Editing a nanobody against a Nocardia HNH endonuclease family protein

The target is an HNH endonuclease family protein from Nocardia, or possibly one domain of it: MTWLQRGGTGVEVDAECRPAAGSWYSAYDEQTVAEPADVDIDHVVALAEAWRSGPANGPEQREQFANDVNSPLLIAVTASSNRSKSDRDPVDWLPPSSGYWCTYAQMWVAVKSTWSLTLQQAEQDKLAQLLQG

The starting binder is a nanobody, numbered sequentially rather than by an antibody scheme: QVQLVESGGGLVQAGGTLKLSCAASGSTSGTLSLAWYRQAPGKQRELVASIFPFGITIYADSVKGRFTISKDNAENTLYLRMNSLKPEDTAVYYCKATLFRRGRPEHYWGQGTQVTVSS

Predicted structure:
Amino acid sequence: MTWLQRGGTGVEVDAECRPAAGSWYSAYDEQTVAEPADVDIDHVVALAEAWRSGPANGPEQREQFANDVNSPLLIAVTASSNRSKSDRDPVDWLPPSSGYWCTYAQMWVAVKSTWSLTLQQAEQDKLAQLLQG
Amino acid sequence: QVQLVESGGGLVQAGGTLKLSCAASGSTSGTLSLAWYRQAPGKQRELVASIFPFGITIYADSVKGRFTISKDNAENTLYLRMNSLKPEDTAVYYCKATLFRRGRPEHYWGQGTQVTVSS
């Protein structure tokens, strides 16, 4: 079962068991899309940000982070929102949907805490503001 | 499966102190936040305090300076220390955990503990 099958509803697969149709809700921009090609799996804390925030990451830890399904790291979103986000942190980018900001902040701090990553002061101040509501 | 069990409620006179506990058992991987809510008779359930990683805490205006939320990670227990209690604090207090499961936040609630503050 692929990530797109897990992240969508009514997912139909083709003869090679690849997603061919379905419904994916993107919380970043409140869009629902029907085409697998319009959906990305986002690292909420991007890999580049994680590498900048971790003091001692060997190849094994980097692989474990990239594939962590137990934290709120991996979510299905529109490809357009994911492209806009790139590897930016909450100081420089937030989801277009402001109704998701508190949840996004919670996911960000939870991932960084789980992986013992650091927060910059501006980043922590912004996250505290978002968690406030 | 996560189970939350509150304790420490009771009857106390105005100006008094109580400490609520919420013991979490089961799988807590993916925890986003922990919180205390309360519901007084005839009112909607309202947030009292939340705690997030990195020591970030949020308090309702009505309890700031009087209540303190804290967490003991070793005991997997959430606390609410309530000082300078007022009759207006009378409510059932609920522990809430928000976990990231199945690609989305999922909310888990305890059964509640009654706090009654008499004049």

The site is a largely helical surface with neighboring loops. From the binder's CDR2, Phe52 lies against target Gln106 and Leu131, Pro53 and Phe54 gather around target Val109 and Ser113, and Ile56 and Ile58 meet at target Leu131. Leu32 of CDR1 and Phe100 of CDR3 both rest on target Pro72 and Met107.

Every structure and outcome here reflects a computed prediction, and none is a laboratory measurement. Each design is built from, and compared with, the best so far, which we call the working design.

We begin with Ser33 to Met and Phe100 to Leu, and the design ranks lower. Ser33 donates or accepts a hydrogen bond at target Gln106, which methionine only grazes. Phe100 covers target Pro72, Ile75 and Met107, while the smaller leucine keeps just Pro72. Either loss could matter.

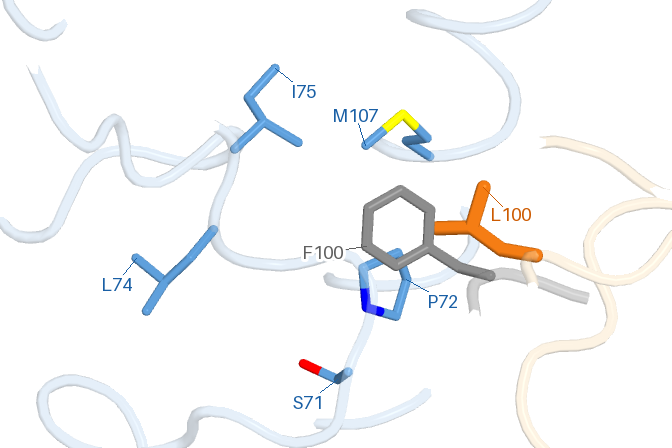
Phe100 to Leu near target Pro72, Ile75 and Met107, with the old side chain gray, the new one orange and target residues blue. The close-ups each come from a single predicted structure, whose polar contacts are dashed; the text follows the consensus of the predictions, so the two can differ.

Pro53 to Val with Ile58 to Gly is expected to hurt badly. The proline sits on target Val109 and Ser113, and the isoleucine on target Leu131 and Gln132, but the edited binder cannot be placed reliably. Removing a rigid ring and adding a flexible glycine may loosen CDR2.

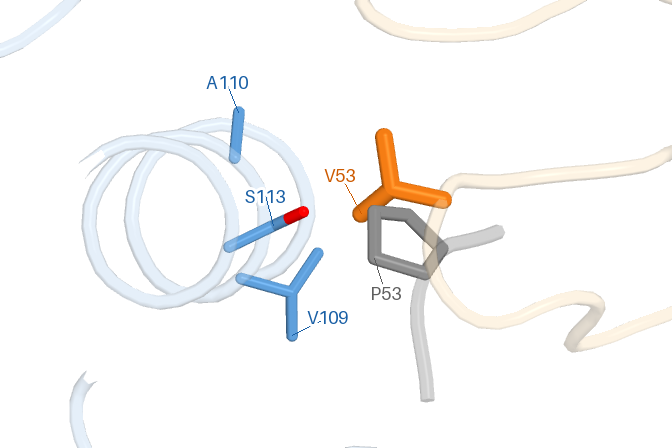
Pro53 to Val beside target Val109, Ala110 and Ser113.

With Phe54 to Leu and Phe100 to Tyr, predicted affinity is about level. Leu54 keeps target Val109, Ser113 and Leu119 but misses Lys112. Tyr100 trades contact with target Ile75 for a hydrogen bond to the target's Leu74 backbone. Gains and losses may cancel, and we keep the starting sequence.

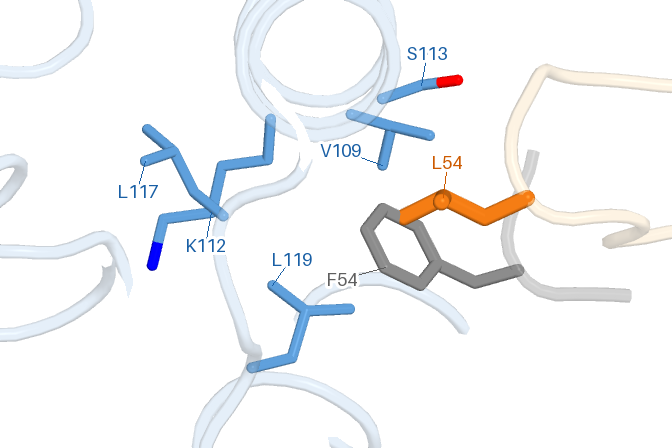
Phe54 to Leu among target Val109, Lys112, Ser113 and Leu119.

Next come Ile56 to Trp and Ile58 to Tyr, which rank lower. The tryptophan leaves target Ala128 and Leu131 for Val109, Ser113 and Leu119, and the binder shifts, pulling its Pro53 off target Val109 and Ser113. Tyr58 gains a hydrogen bond to target Gln132, but the added bulk seems to disturb the fit.

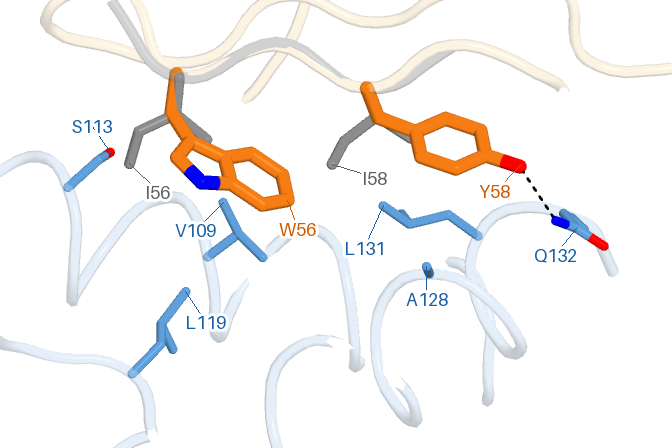
Ile56 to Trp and Ile58 to Tyr near target Val109, Leu131 and Gln132, with the old binder laid onto the new pose.

Combine Leu32 to Ile with Phe100 to Leu, and predicted affinity falls. Ile32 exchanges target Pro72 and Met107 for Ala110, and Leu100 loses target Ile75. Both designs with Leu100 have now fared worse, suggesting that this greasy patch prefers a broad ring.

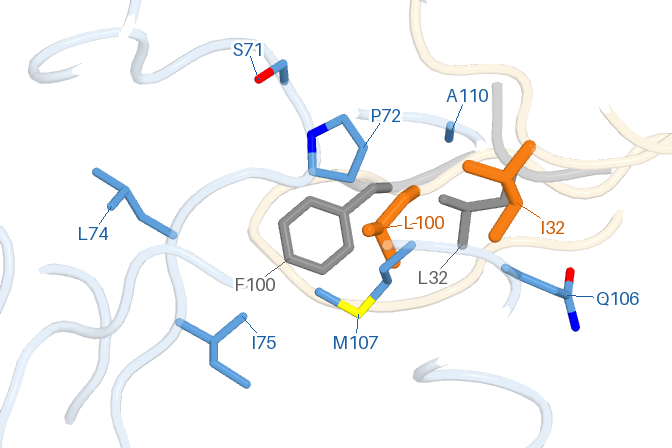
Leu32 to Ile and Phe100 to Leu near target Pro72, Ile75, Met107 and Ala110.

Pro53 to Val with Ile58 to Leu ranks far lower. No dependable arrangement emerges, so there are no new contacts to read. Leucine is a mild substitute for isoleucine, which casts suspicion on the valine without isolating it.

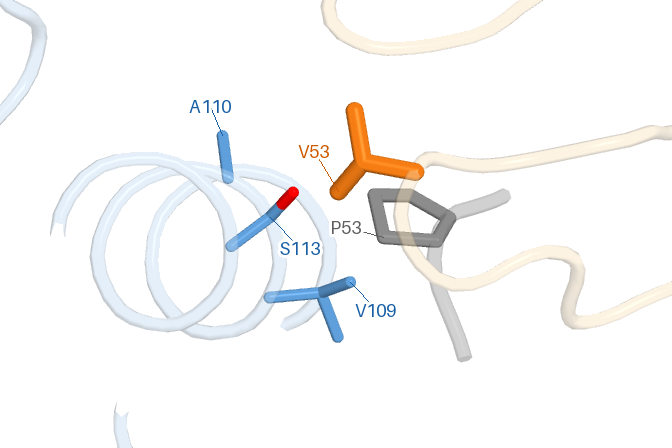
Pro53 to Val with target Val109, Ala110 and Ser113.

Now take Ser29 to His and Phe100 to Trp. Predicted affinity rises. Binder position 29 has no lasting target contact before or after. Trp100 keeps target Pro72 and Met107 and reaches Ala110 in place of Ile75. Its larger ring plausibly bridges the target's loop and helix better, though His29 may contribute indirectly. Both edits enter the working design.

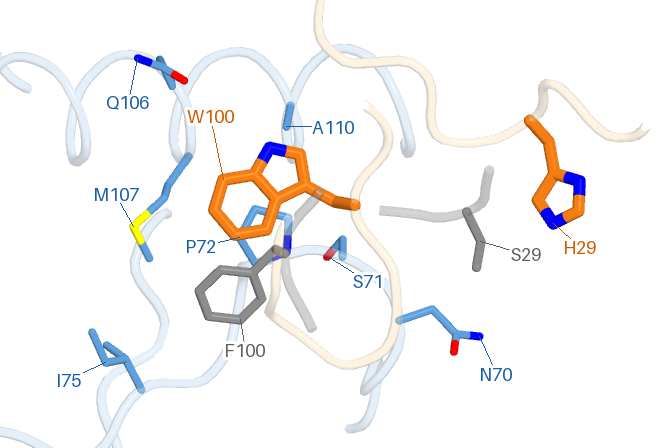
Phe100 to Trp and Ser29 to His, with target Pro72, Met107 and Ala110.

Pro53 to Met and Gly103 to Ile are together expected to hurt. Met53 keeps the proline's contacts and adds target Ala110. In CDR3, however, Gly103 forms backbone-to-backbone hydrogen bonds with target Val69 and Asn70, whereas Ile103 merely brushes target Arg6 and Gly7. That pairing may need a backbone shape that comes easily to glycine.

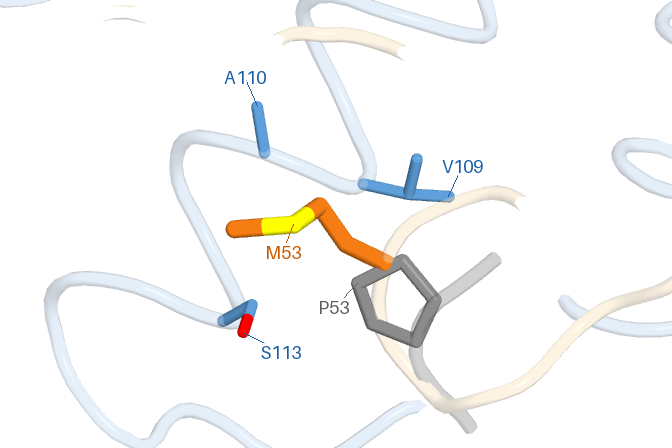
Pro53 to Met beside target Val109, Ala110 and Ser113.

The design with Pro53 to Leu and Phe54 to Tyr ranks lower. Leu53 moves from target Val109 to Ala110. Tyr54 preserves the ring's packing and hydrogen-bonds to the backbone of target Leu117, but its own backbone loses a bond to target Gln124. Binder Ile56 also leaves target Ala128, so CDR2 may be less well seated.

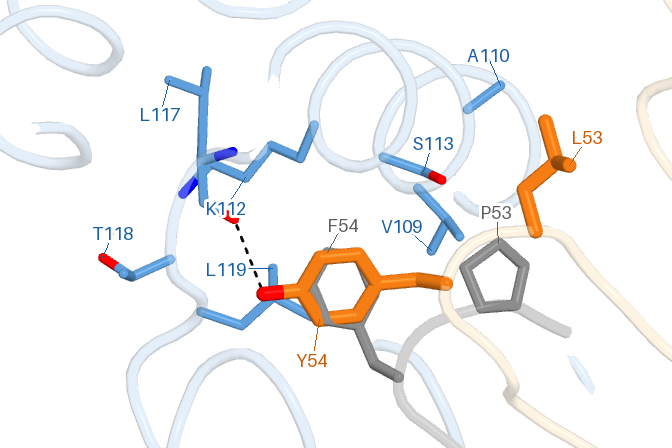
Phe54 to Tyr and Pro53 to Leu among target Val109, Ser113, Leu117 and Leu119.

With Phe54 to Leu and Gly103 to Pro, predicted affinity falls sharply. Leu54 holds only target Ser113 and Leu119. Pro103, which has no backbone amide hydrogen to donate, loses the pairing with target Val69 and Asn70. Since Leu54 was tolerated in an earlier pair, the proline is the likelier cause.

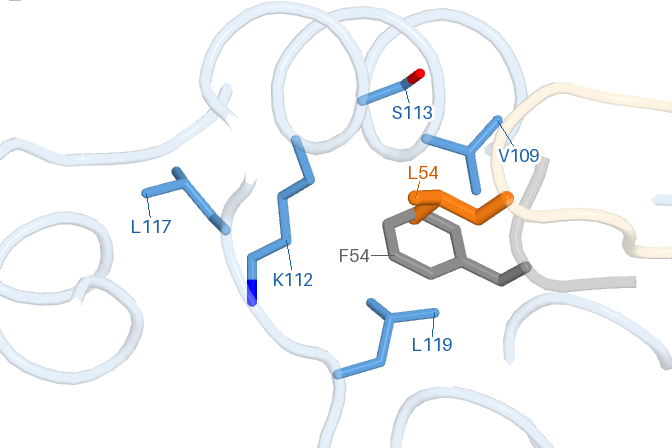
Phe54 to Leu near target Val109, Lys112, Ser113 and Leu119.

Ile58 to Tyr with Arg102 to His ranks about the same, and neither is kept. Tyr58 retains target Gln132 but not Leu131. His102 removes a positive charge close to target Arg6, yet gives up a backbone hydrogen bond with target Asn70. Relief from repulsion may offset the lost contacts.

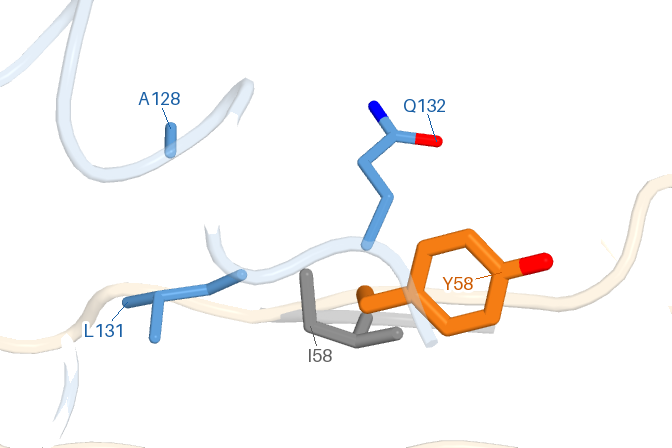
Ile58 to Tyr beside target Ala128, Leu131 and Gln132.

Pairing Phe52 to Tyr with Pro53 to Leu is expected to hurt. Tyr52 lies on target Gln106 and Leu131 as before, and Leu53 adds target Ala110 to the proline's contacts. Nothing in these contacts explains the drop, though proline's restraint on the loop might.

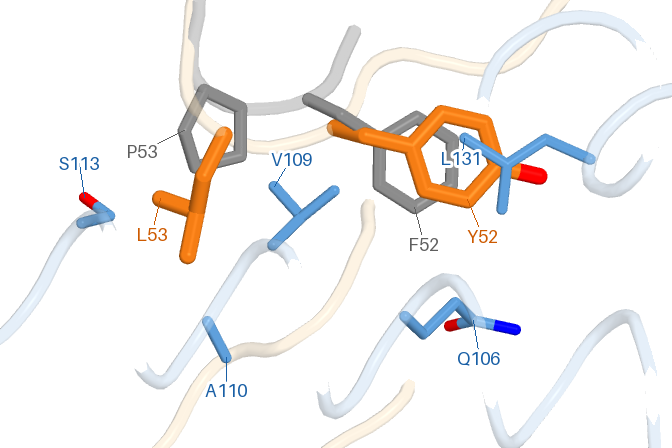
Pro53 to Leu and Phe52 to Tyr near target Gln106, Val109, Ser113 and Leu131.

Leu32 to Thr with Phe52 to Tyr ranks higher. The smaller, more polar Thr32 keeps target Ala110 and releases Gln106, while Tyr52 keeps its ring's partners. Elsewhere, the backbone of binder Arg102 gains a hydrogen bond to target Asn70, and binder Pro53 leaves target Val109. The loops may be settling more comfortably, but we cannot credit either edit alone. Both join the working design.

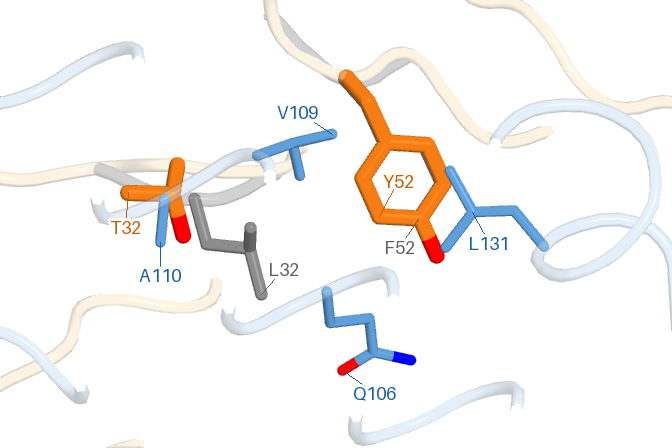
Phe52 to Tyr and Leu32 to Thr near target Gln106, Ala110 and Leu131.

After Pro53 to Asp and Ile58 to Met, predicted affinity falls steeply. Asp53 hydrogen-bonds to target Ser113, but a charge beside this mostly nonpolar patch is probably costly. Met58 loses target Leu131. Binder Tyr59 also loses its backbone hydrogen bond to target Gln132, and binder Arg102 its newly gained one.

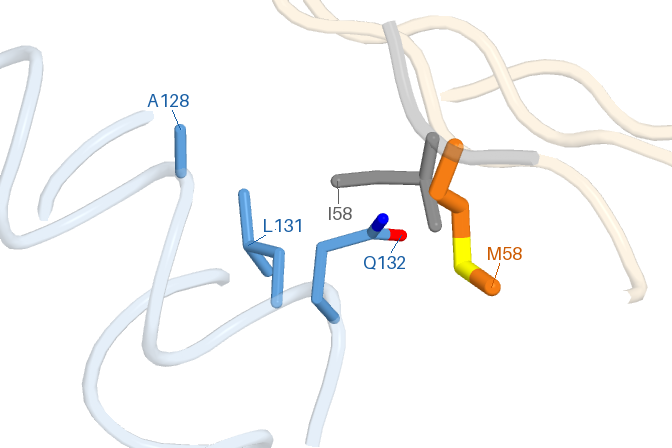
Ile58 to Met beside target Ala128, Leu131 and Gln132.

Tyr52 to Ser with Gly103 to Leu ranks far lower, and the binder's placement becomes uncertain. Serine lacks the ring that covers target Gln106 and Leu131, and leucine may hinder the backbone pairing with target Val69 and Asn70, so both loops could suffer at once.

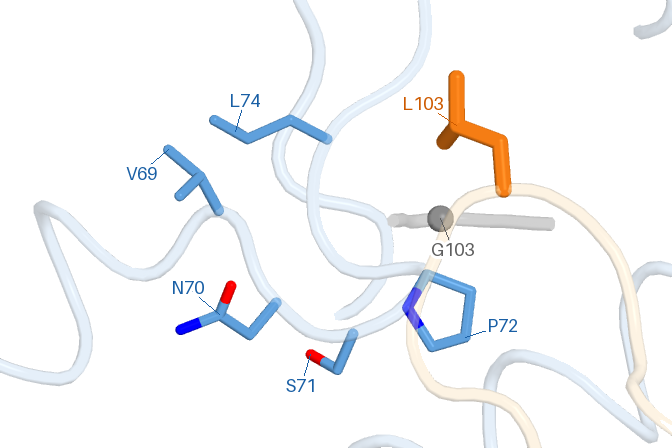
Gly103 to Leu near target Val69, Asn70 and Pro72.

Tyr59 to Trp and Arg101 to Tyr leave predicted affinity essentially unchanged. Binder position 59 still bonds to target Gln132 through its backbone, and position 101 still only skims target Asn70, so these side chains seem to matter little. The working design stays as it is.

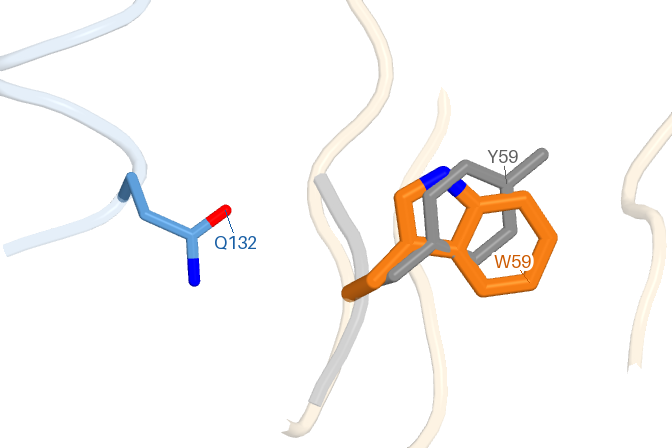
Tyr59 to Trp beside target Gln132.

Pro53 to Trp with Ile58 to His is expected to hurt greatly. The binder shifts, and Trp53 spreads over target Val109, Lys112, Ser113 and Leu119. It apparently crowds binder Phe54, which loses target Lys112, Ser113 and Gln124. His58 makes no stable contact, and new CDR1 hydrogen bonds do not make up the difference.

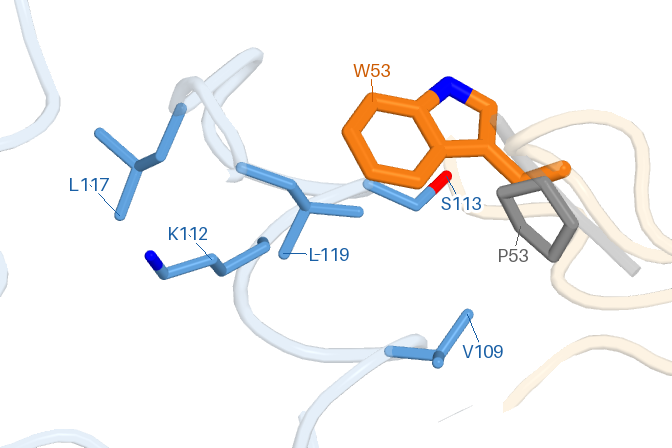
Pro53 to Trp among target Val109, Lys112, Ser113 and Leu119.

The best design overall carries Ser29 to His, Leu32 to Thr, Phe52 to Tyr and Phe100 to Trp. It ranks far higher than the start, with a confidently predicted interface: QVQLVESGGGLVQAGGTLKLSCAASGSTHGTTSLAWYRQAPGKQRELVASIYPFGITIYADSVKGRFTISKDNAENTLYLRMNSLKPEDTAVYYCKATLWRRGRPEHYWGQGTQVTVSS

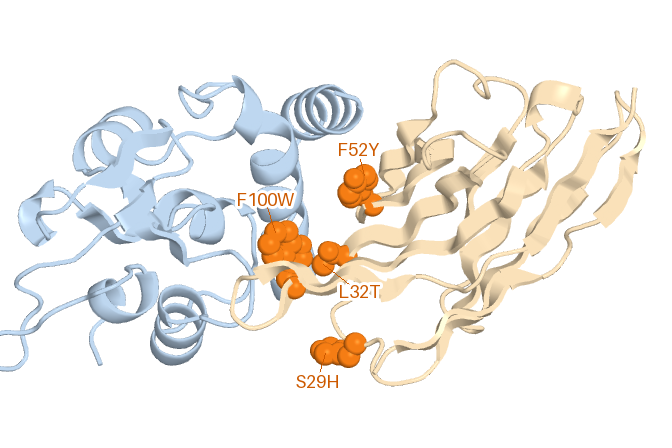
The whole final complex, target pale blue and binder pale orange, with side chains that differ from the start as orange spheres.

So what does this target want? Edits always come in pairs here, so lessons about single positions are inferences. The predictions favor a binder with a broad aromatic at 100, over target Pro72, Met107 and Ala110, and a modest side chain such as threonine at 32. In CDR2 they favor a ring at 52 against target Gln106 and Leu131, proline at 53, a hydrophobic group at 54 reaching target Leu119, and isoleucines at 56 and 58 along the helix bearing target Leu131. In CDR3, they favor glycine at 103, pairing its backbone with target Val69 and Asn70.

They disfavor leucine at binder position 100 and bulky rings at 56 and 58 together. Above all, every design that replaces the binder's Pro53 or Gly103 ranks lower, even when it adds contacts, which suggests preserving the shape of these loops before seeking more surface.